Side-chain replacements in a nanobody against a MaoC-like domain protein

The starting design was a 116-residue nanobody that lay across several strands and neighbouring loops of an actinomycete MaoC-like domain-containing protein. All structures and binding effects described here were computed, and none were measured.

Target: MPRAFEDFRIGDVFDLGARKVTHEEIVRFAREYDPQPRHLGGGDLIASGWHVTAMFMRLYADEVLRHADAEVSPGVDELRWLRPVRPGDVLTGRVTVLGAAASLTRPDCGVLQQRGEFLDQEDRPVMRVVLYGLMRRRGS

Starting nanobody: QVQLQESGGGLVQAGGSLRLSCVASGRVYDDTLFVWFRQAPGKERKFVAAIDPEETKYAESVKGRFTISRDNAKNTVHLQMNSLKPEDTAVYYCHSFNADLYRMYWGKGTQVTVSS

This is the structural model for those sequences.
């Protein structure tokens, strides 16, 4: 049963699970979207920040949005890439609800303000973002 | 541009009371959500209390002891903290969020220290 806006509470924490990063996916993403030598294997290979963000978005979609009555997101704030991500790293996703408020311009929805984070296998932050989600209100 | 300025922190004995204030300057709409968070050393920021025009909300650890209120005329949000415990020791941050503008702000925080 999908969550409505009213089912999200300020302070809620969602564990998004973990995923391992492979050499092949780093190069594949970079070849299509961010073809810089550092992301293509010309030395110490690291993932594109946009790839790290996309990996996070996949976990968020699977663990939060798939179970929610959500509309198209209006955007994100304060995206930061804090540490390099390398082949073999294991990234764990987490979302914390920072705010939840009714929308006057979309009265059938409320807006969630969430902090998304990826942590590496040593529990160090590698990416943070503030996500906005429009969620349908119950009975809309 | 909104600026949030917290005040009212300090050192207090267990069982005592403090009243925190968060003064918002700039254009603040009535439907803005205000939230108090706190952060103990080495820990993550944790939710304490929130207020908007529809309701107030509290973390379980502070229910019955803390009260959030808003004075719209002064653009000020208060957190009345009673029956303070050493576990309440933290930096307290004011946060604002307006859902229709997708705008958020943080204050710089005020230290609360509760001695046993």
């Amino acid at each position: 049963m999908p969550r409505a806006f009213e089912d999200f509470r300020i302070g809620d924490v969602f564990d998004l699970g973990a995923r391992k990063v492979t050499h092949e996916e780093i190069v594949r993403f970079a070849r299509e979207y961010d073809p810089q030598p550092r992301h293509l294997g010309g030395g110490d290979l690291i993932a594109s920040g946009w790839h790290v963000t996309a990996m996070f978005m996949r976990l968020y979609a699977d663990e939060v949005l798939r179970h929610a009555d959500a509309e198209v997101s209006p955007g994100v704030d304060e995206l930061r890439w804090l540490r390099p991500v390398r082949p073999g790293d294991v990234l764990t996703g987490r979302v914390t609800v920072l705010g939840a408020a009714a929308s006057l311009t979309r009265p059938d929805c409320g807006v969630l303000q969430q902090r998304g984070e990826f942590l590496d296998q040593e529990d160090r932050p590698v990416m943070r973002v503030v996500l906005y989600g429009l969620m349908r209100r119950r009975g809309s | 541009q909104v600026q949030l300025q917290e005040s009212g922190g300090g050192l207090v004995q267990a069982g005592g009371s403090l009243r925190l204030s968060c003064v918002a300057s700039g254009r603040v709409y009535d439907d803005t959500l205000f939230v108090w968070f706190r952060q103990a050393p080495g820990k993550e920021r944790k939710f304490v209390a929130a207020i908007d025009p529809e309701e107030t909300k509290y973390a379980e650890s502070v229910k019955g002891r803390f009260t959030i209120s808003r004075d719209n005329a002064k653009n000020t949000v208060h957190l009345q903290m009673n029956s303070l415990k050493p576990e309440d020791t933290a930096v307290y941050y004011c946060h604002s969020f307006n859902a229709d503008l997708y705008r958020m702000y943080w204050g710089k925080g005020t230290q609360v220290t509760v001695s046993s």

Numbering is sequential along each chain, with no antibody scheme applied. CDR3 made much of the contact, with Phe97 on the target's strands and Asp100 against its Ser103–Thr105 loop. CDR1 and the framework covered the area around target Ile10. Each candidate was made from, and compared with, the best design so far, called the parent.

One candidate carried p.Tyr102Gln, and the predicted outcome was a decline in binding. The CDR3 tyrosine had rested against target Pro74, Val111 and Tyr132. With glutamine the nanobody docked differently, and the new side chain hydrogen-bonded to target Arg58. A polar amide probably suited the original, largely nonpolar patch less well.

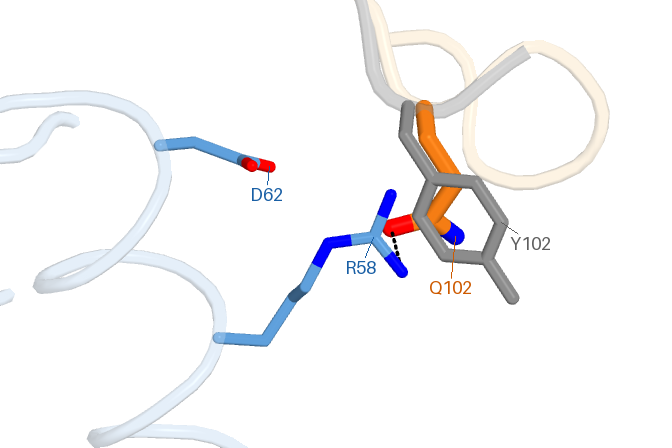
p.Tyr102Gln near target Arg58 and Asp62, with the old binder laid onto the new pose; the old side chain is gray, the new one orange and target residues blue. Each close-up shows one of several predicted models, with close polar atoms joined by dashes; some don't hold up in repeat predictions, and the text doesn't count them.

For the binder carrying p.Ala99Gly + p.Tyr102Arg, predicted association was strongly disfavored, and no reliable pose emerged. CDR3 Ala99 had touched target Ala101 and Val111. Glycine removed its methyl group while arginine brought charge to the tyrosine's position, and either could have been responsible.

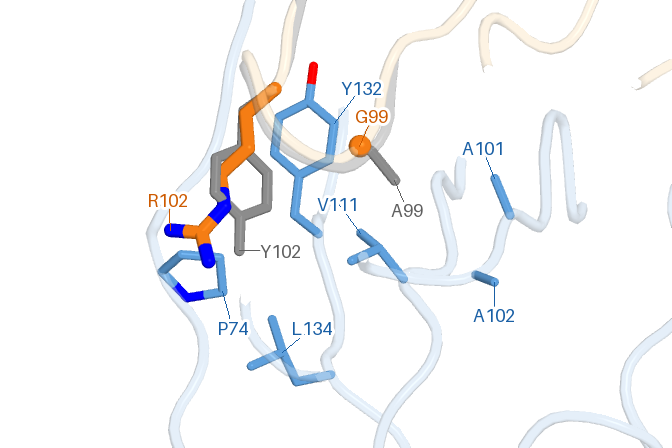
p.Ala99Gly + p.Tyr102Arg laid onto the parent's pose, with target Pro74, Ala101, Val111 and Tyr132.

Bearing p.Phe97Asn + p.Tyr102Trp, the nanobody was predicted to bind about as strongly as the parent, which was retained. Phe97 had lain against target Gly99, Ala101, Val111, Gln113 and Tyr132. In a different pose, Asn97 hydrogen-bonded to the backbone of target Ala18 and Trp102 leaned on Arg58. The tie therefore said little about whether the original site tolerated either residue.

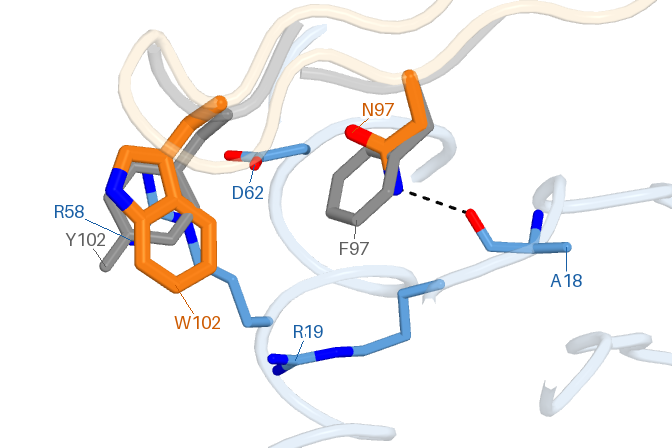
p.Phe97Asn + p.Tyr102Trp near target Ala18, Arg19, Arg58 and Asp62, with the old binder laid onto the new pose.

What p.Leu33Glu + p.Asp100Thr did to modelled binding was weaken it greatly, leaving the placement uncertain. CDR1 Leu33 had contacted target Ile10 and Gly99, an unpromising place for a charge. Asp100 had hydrogen-bonded to target Ser103 and Thr105 and to the backbone of Leu104 and Thr105, a network threonine might not reproduce. The two effects could not be separated.

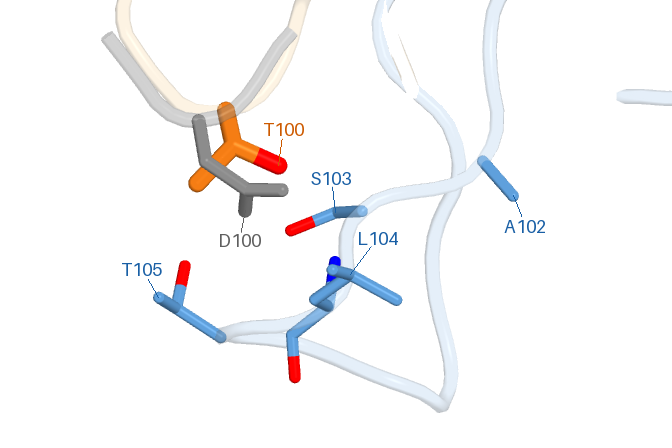
p.Asp100Thr laid onto the parent's pose, beside target Ala102 through Thr105.

Here p.Tyr102Lys lowered predicted binding. The pose changed, and lysine ended up against target Arg58, positive charge beside positive charge. As with glutamine, losing a hydrophobic side chain from the Pro74 patch was a plausible cause.

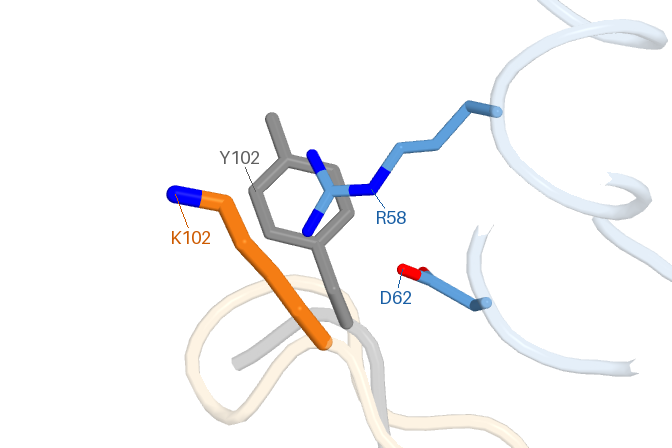
p.Tyr102Lys near target Arg58 and Asp62, with the old binder laid onto the new pose.

With p.Asp100Gln + p.Met104Ile introduced, the prediction was much looser binding and no dependable pose. CDR3 Met104 had reached target Glu78, Gln113 and Val130. Isoleucine is shorter and branched, while glutamine is longer than aspartate and uncharged, so both contacts may have suffered.

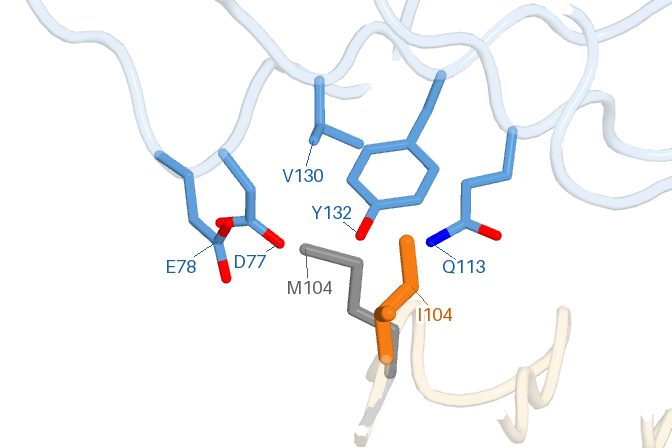
p.Met104Ile laid onto the parent's pose, with target Glu78, Gln113, Val130 and Tyr132.

Another candidate combined p.Asp100Phe + p.Tyr102Arg, and computed binding declined. The nanobody shifted to a pose where Phe100 had no lasting contact and Arg102 sat against the like-charged target Arg58. Both the loop hydrogen bonds and the tyrosine's packing were gone.

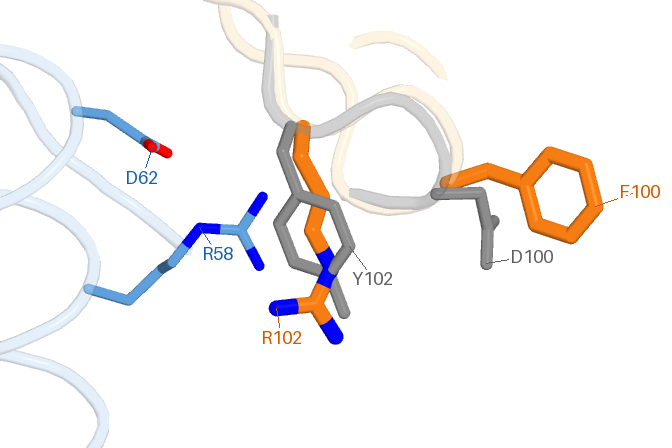
p.Asp100Phe + p.Tyr102Arg near target Arg58 and Asp62, with the old binder laid onto the new pose.

For the binder with p.Leu33Asp alone, association was predicted to be far less favorable, and it could not be placed with confidence. This isolated position 33. A carboxylate beside target Ile10 and Gly99 would probably give up water without finding a partner, and it could not supply leucine's hydrophobic contact.

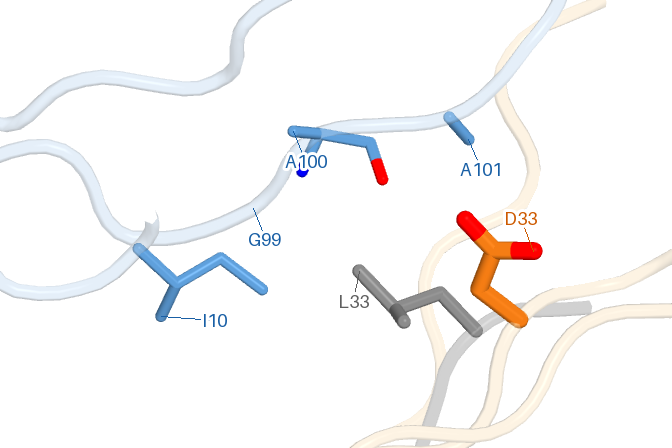
p.Leu33Asp with target Ile10, Gly99, Ala100 and Ala101.

Bearing p.Phe97Gly, the nanobody was expected to bind much less strongly. The pose changed, and glycine made no persistent contact. The phenyl ring had covered the strands from target Gly99 to Tyr132, so its removal presumably hollowed out the original interface and may also have loosened CDR3.

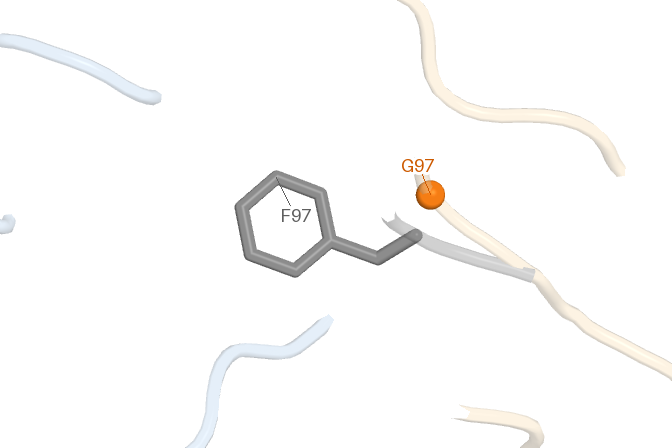
p.Phe97Gly, with the old binder laid onto the new pose and no target residue close enough to draw.

The effect of p.Asp31Tyr + p.Tyr102Trp was to weaken predicted binding sharply, with no trustworthy pose. CDR1 Asp31 had touched target Leu104. Both replacements added bulk at existing contacts, so crowding was possible at either position.

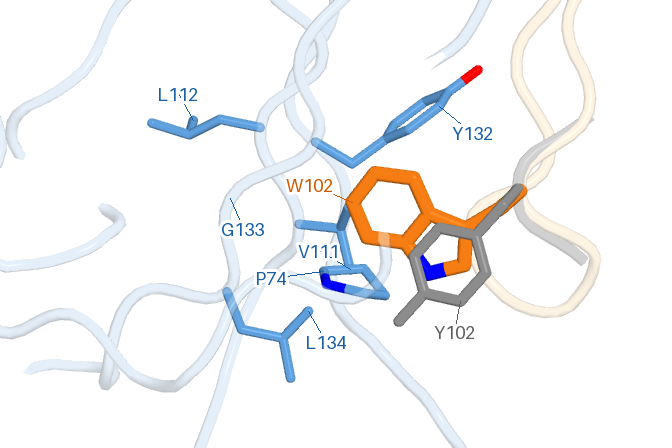
p.Tyr102Trp laid onto the parent's pose, with target Pro74, Val111, Tyr132 and Leu134.

Here p.Glu55Gly + p.Arg103Lys raised predicted binding, and this candidate became the parent. Neither CDR2 position 55 nor CDR3 position 103 held a steady target contact before or after. The only new feature was framework Glu44 approaching target Glu117, a like-charge pairing, so the contacts did not explain the gain.

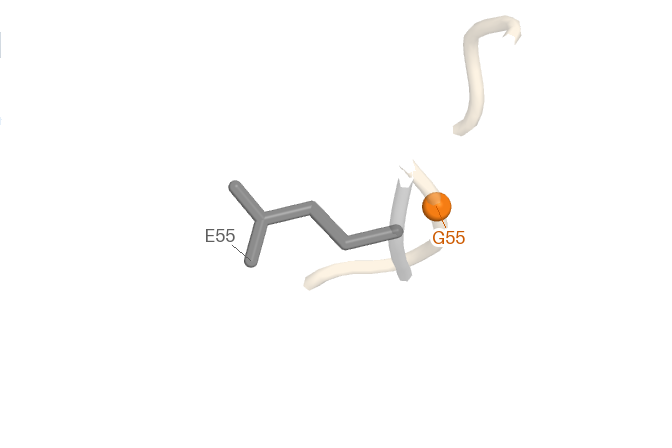
p.Glu55Gly, with no target residue close enough to draw.

Introducing p.Leu33Val + p.Asp100Gly gave far looser modelled binding and no settled pose. In this parent Leu33 reached target Ile10, Gly99 and Ala101. Valine kept the hydrophobic character with less reach, and glycine had no side chain to hydrogen-bond with the Ser103–Thr105 loop. Either loss might have mattered.

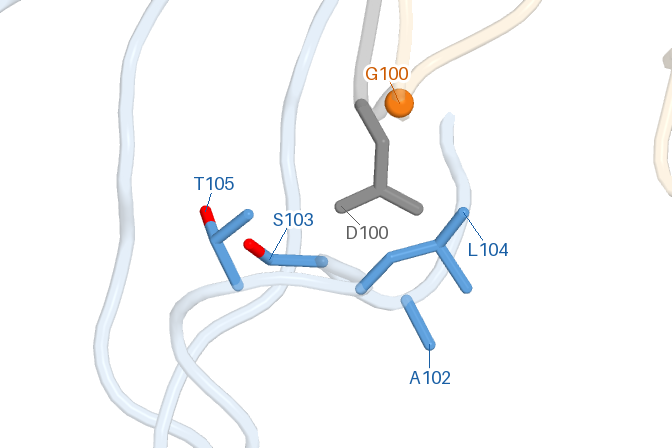
p.Asp100Gly beside target Ala102 through Thr105.

The replacements p.Thr32Asp + p.Met104Gly were made together, and the predicted outcome was an improvement, so both were carried forward. CDR1 position 32 had no stable contact either way. Gly104 gave up methionine's packing and only grazed target Gln113 and Tyr132. Elsewhere, binder Lys103 gained a salt bridge to target Asp77, Tyr102 a backbone hydrogen bond to target Tyr132, and Phe97 a contact with target Gly99. CDR3 may have settled more favorably, though neither replacement could be credited alone.

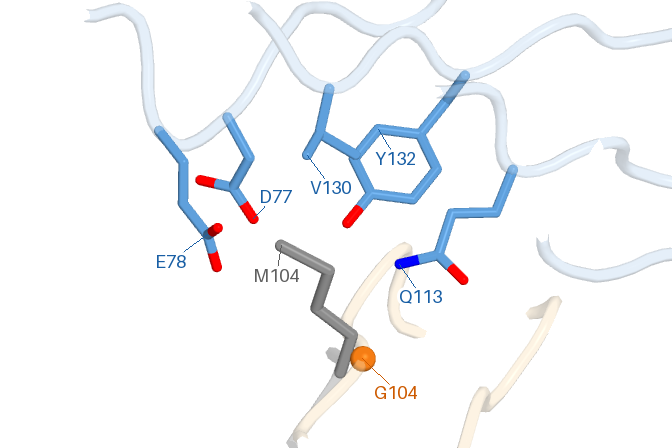
p.Met104Gly with target Asp77, Glu78, Gln113, Val130 and Tyr132.

For the binder carrying p.Gly104Tyr, predicted association was favored over the parent, which it replaced. Tyrosine restored packing against target Glu78, Gln113 and Val130 and added a hydrogen bond to Glu78. A ring with a polar tip seemed well matched to this mixed surface. That apparently outweighed losing the Lys103 salt bridge and the contacts of Phe97 with target Gly99 and Trp106 with target Leu98.

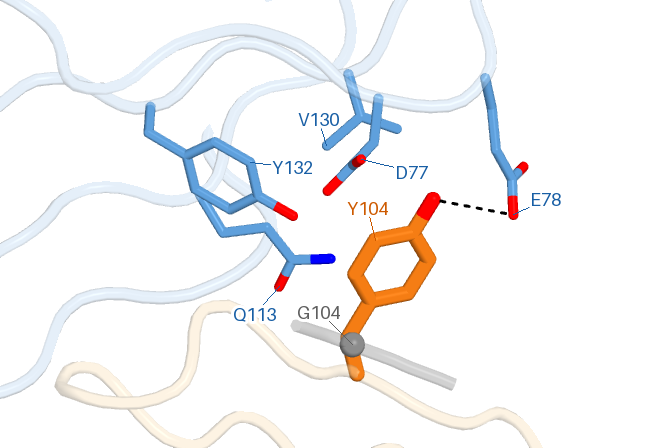
p.Gly104Tyr with target Asp77, Glu78, Gln113, Val130 and Tyr132.

Bearing p.Ala99Thr + p.Tyr104Asn, the nanobody was predicted to bind far less strongly. In the altered pose Thr99 had no consistent contact, and Asn104 lay against target Glu63. Threonine may have crowded alanine's spot beside target Ala101 and Val111. Asparagine lacked tyrosine's reach, though glycine had been tolerated there, so lost size alone was an incomplete explanation.

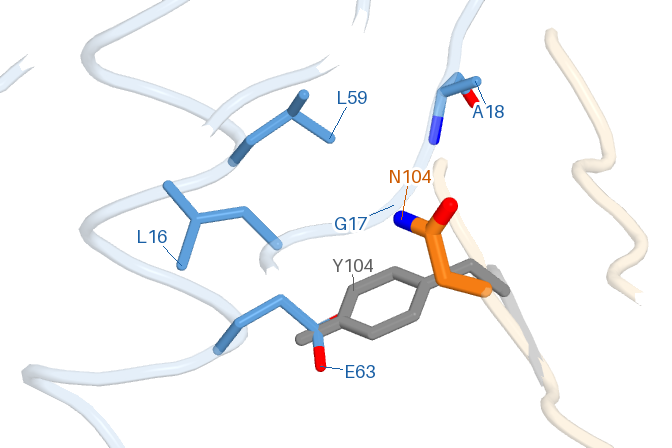
p.Ala99Thr + p.Tyr104Asn, shown at position 104 near target Leu16, Ala18, Leu59 and Glu63, with the old binder laid onto the new pose.

What p.Asp52Leu + p.Tyr102Leu did to computed binding was leave it about the same, and the parent stayed. CDR2 Leu52 packed against target Ala101, which aspartate had only brushed. Leu102 kept the contacts with target Pro74 and Tyr132, including the backbone hydrogen bond, but lost Val111. Phe97 traded target Ala101 for Gly99, and binder Glu54 lost its salt bridge to target Arg137. Gains and losses may have cancelled, and position 102 appeared able to work without an aromatic ring.

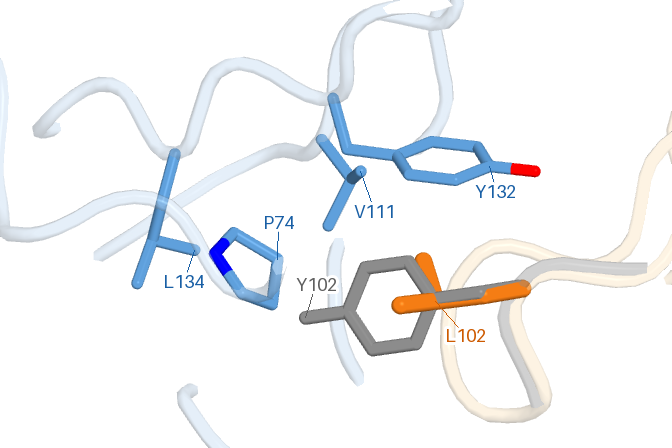
p.Tyr102Leu with target Pro74, Val111, Tyr132 and Leu134.

Here p.Leu33Ile + p.Asp100Asn lowered predicted binding. Leu33 had packed against target Ile10, Gly99 and Ala100, whereas isoleucine just skimmed Ile10 and Ala100. Asn100 held on to target Leu104 and its backbone but lost the bonds to Ser103 and Thr105. The Asp31 contact and Glu54 salt bridge also disappeared, and new packing by Phe47, Phe97 and Tyr104 evidently did not compensate. Even conservative replacements thinned both contacts, although their separate costs remained unknown.

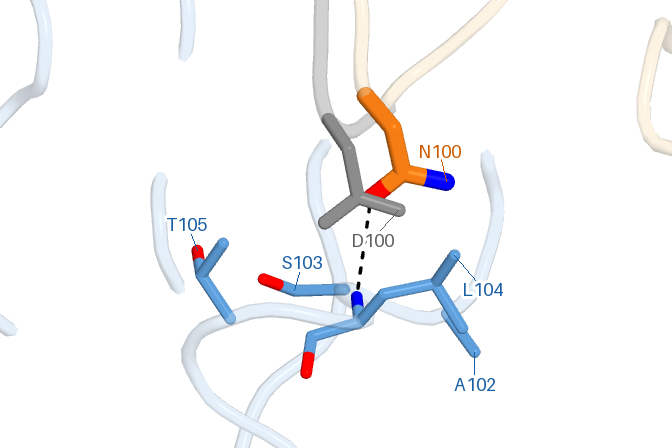
p.Asp100Asn beside target Ala102 through Thr105.

The best design overall was the one produced by p.Gly104Tyr. Relative to the start it carried p.Thr32Asp + p.Glu55Gly + p.Arg103Lys + p.Met104Tyr, and it was predicted to bind far better, with a confidently modelled interface.

Final nanobody: QVQLQESGGGLVQAGGSLRLSCVASGRVYDDDLFVWFRQAPGKERKFVAAIDPEGTKYAESVKGRFTISRDNAKNTVHLQMNSLKPEDTAVYYCHSFNADLYKYYWGKGTQVTVSS

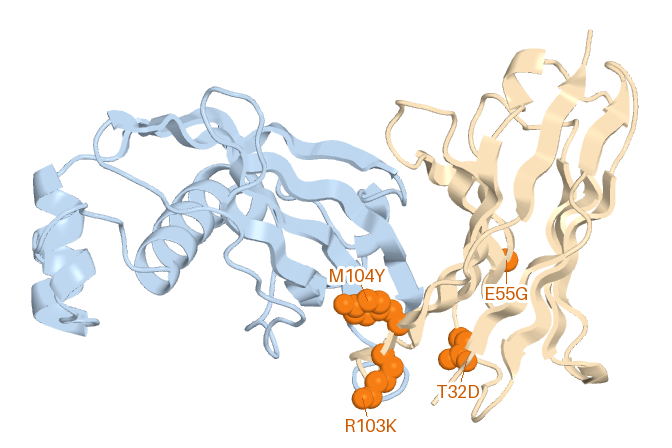
The whole final complex, with the target pale blue, the binder pale orange and side chains that differ from the start as orange spheres.

The predictions favored a binder that covered this target's strands with hydrophobic side chains and met the edges with polar ones. That meant Phe97 over target Ala101, Val111 and Tyr132, Leu33 by target Ile10, and a nonpolar side chain at 102 against target Pro74, either tyrosine or possibly leucine. Tyrosine at 104 was favored over glycine beside target Glu78. Asp100 at the target loop and the small Ala99 also looked worth keeping, although they were only ever replaced alongside other residues.

Supporting contacts came from binder Val35, Phe37 and Phe47 around target Ile10, a hydrogen bond from His95 to target Gln113, and salt bridges from Glu44 and Glu54 to target Arg94 and Arg137. The predictions argued against negative charge at 33, glutamine or positive charge at 102, and removing the ring at 97.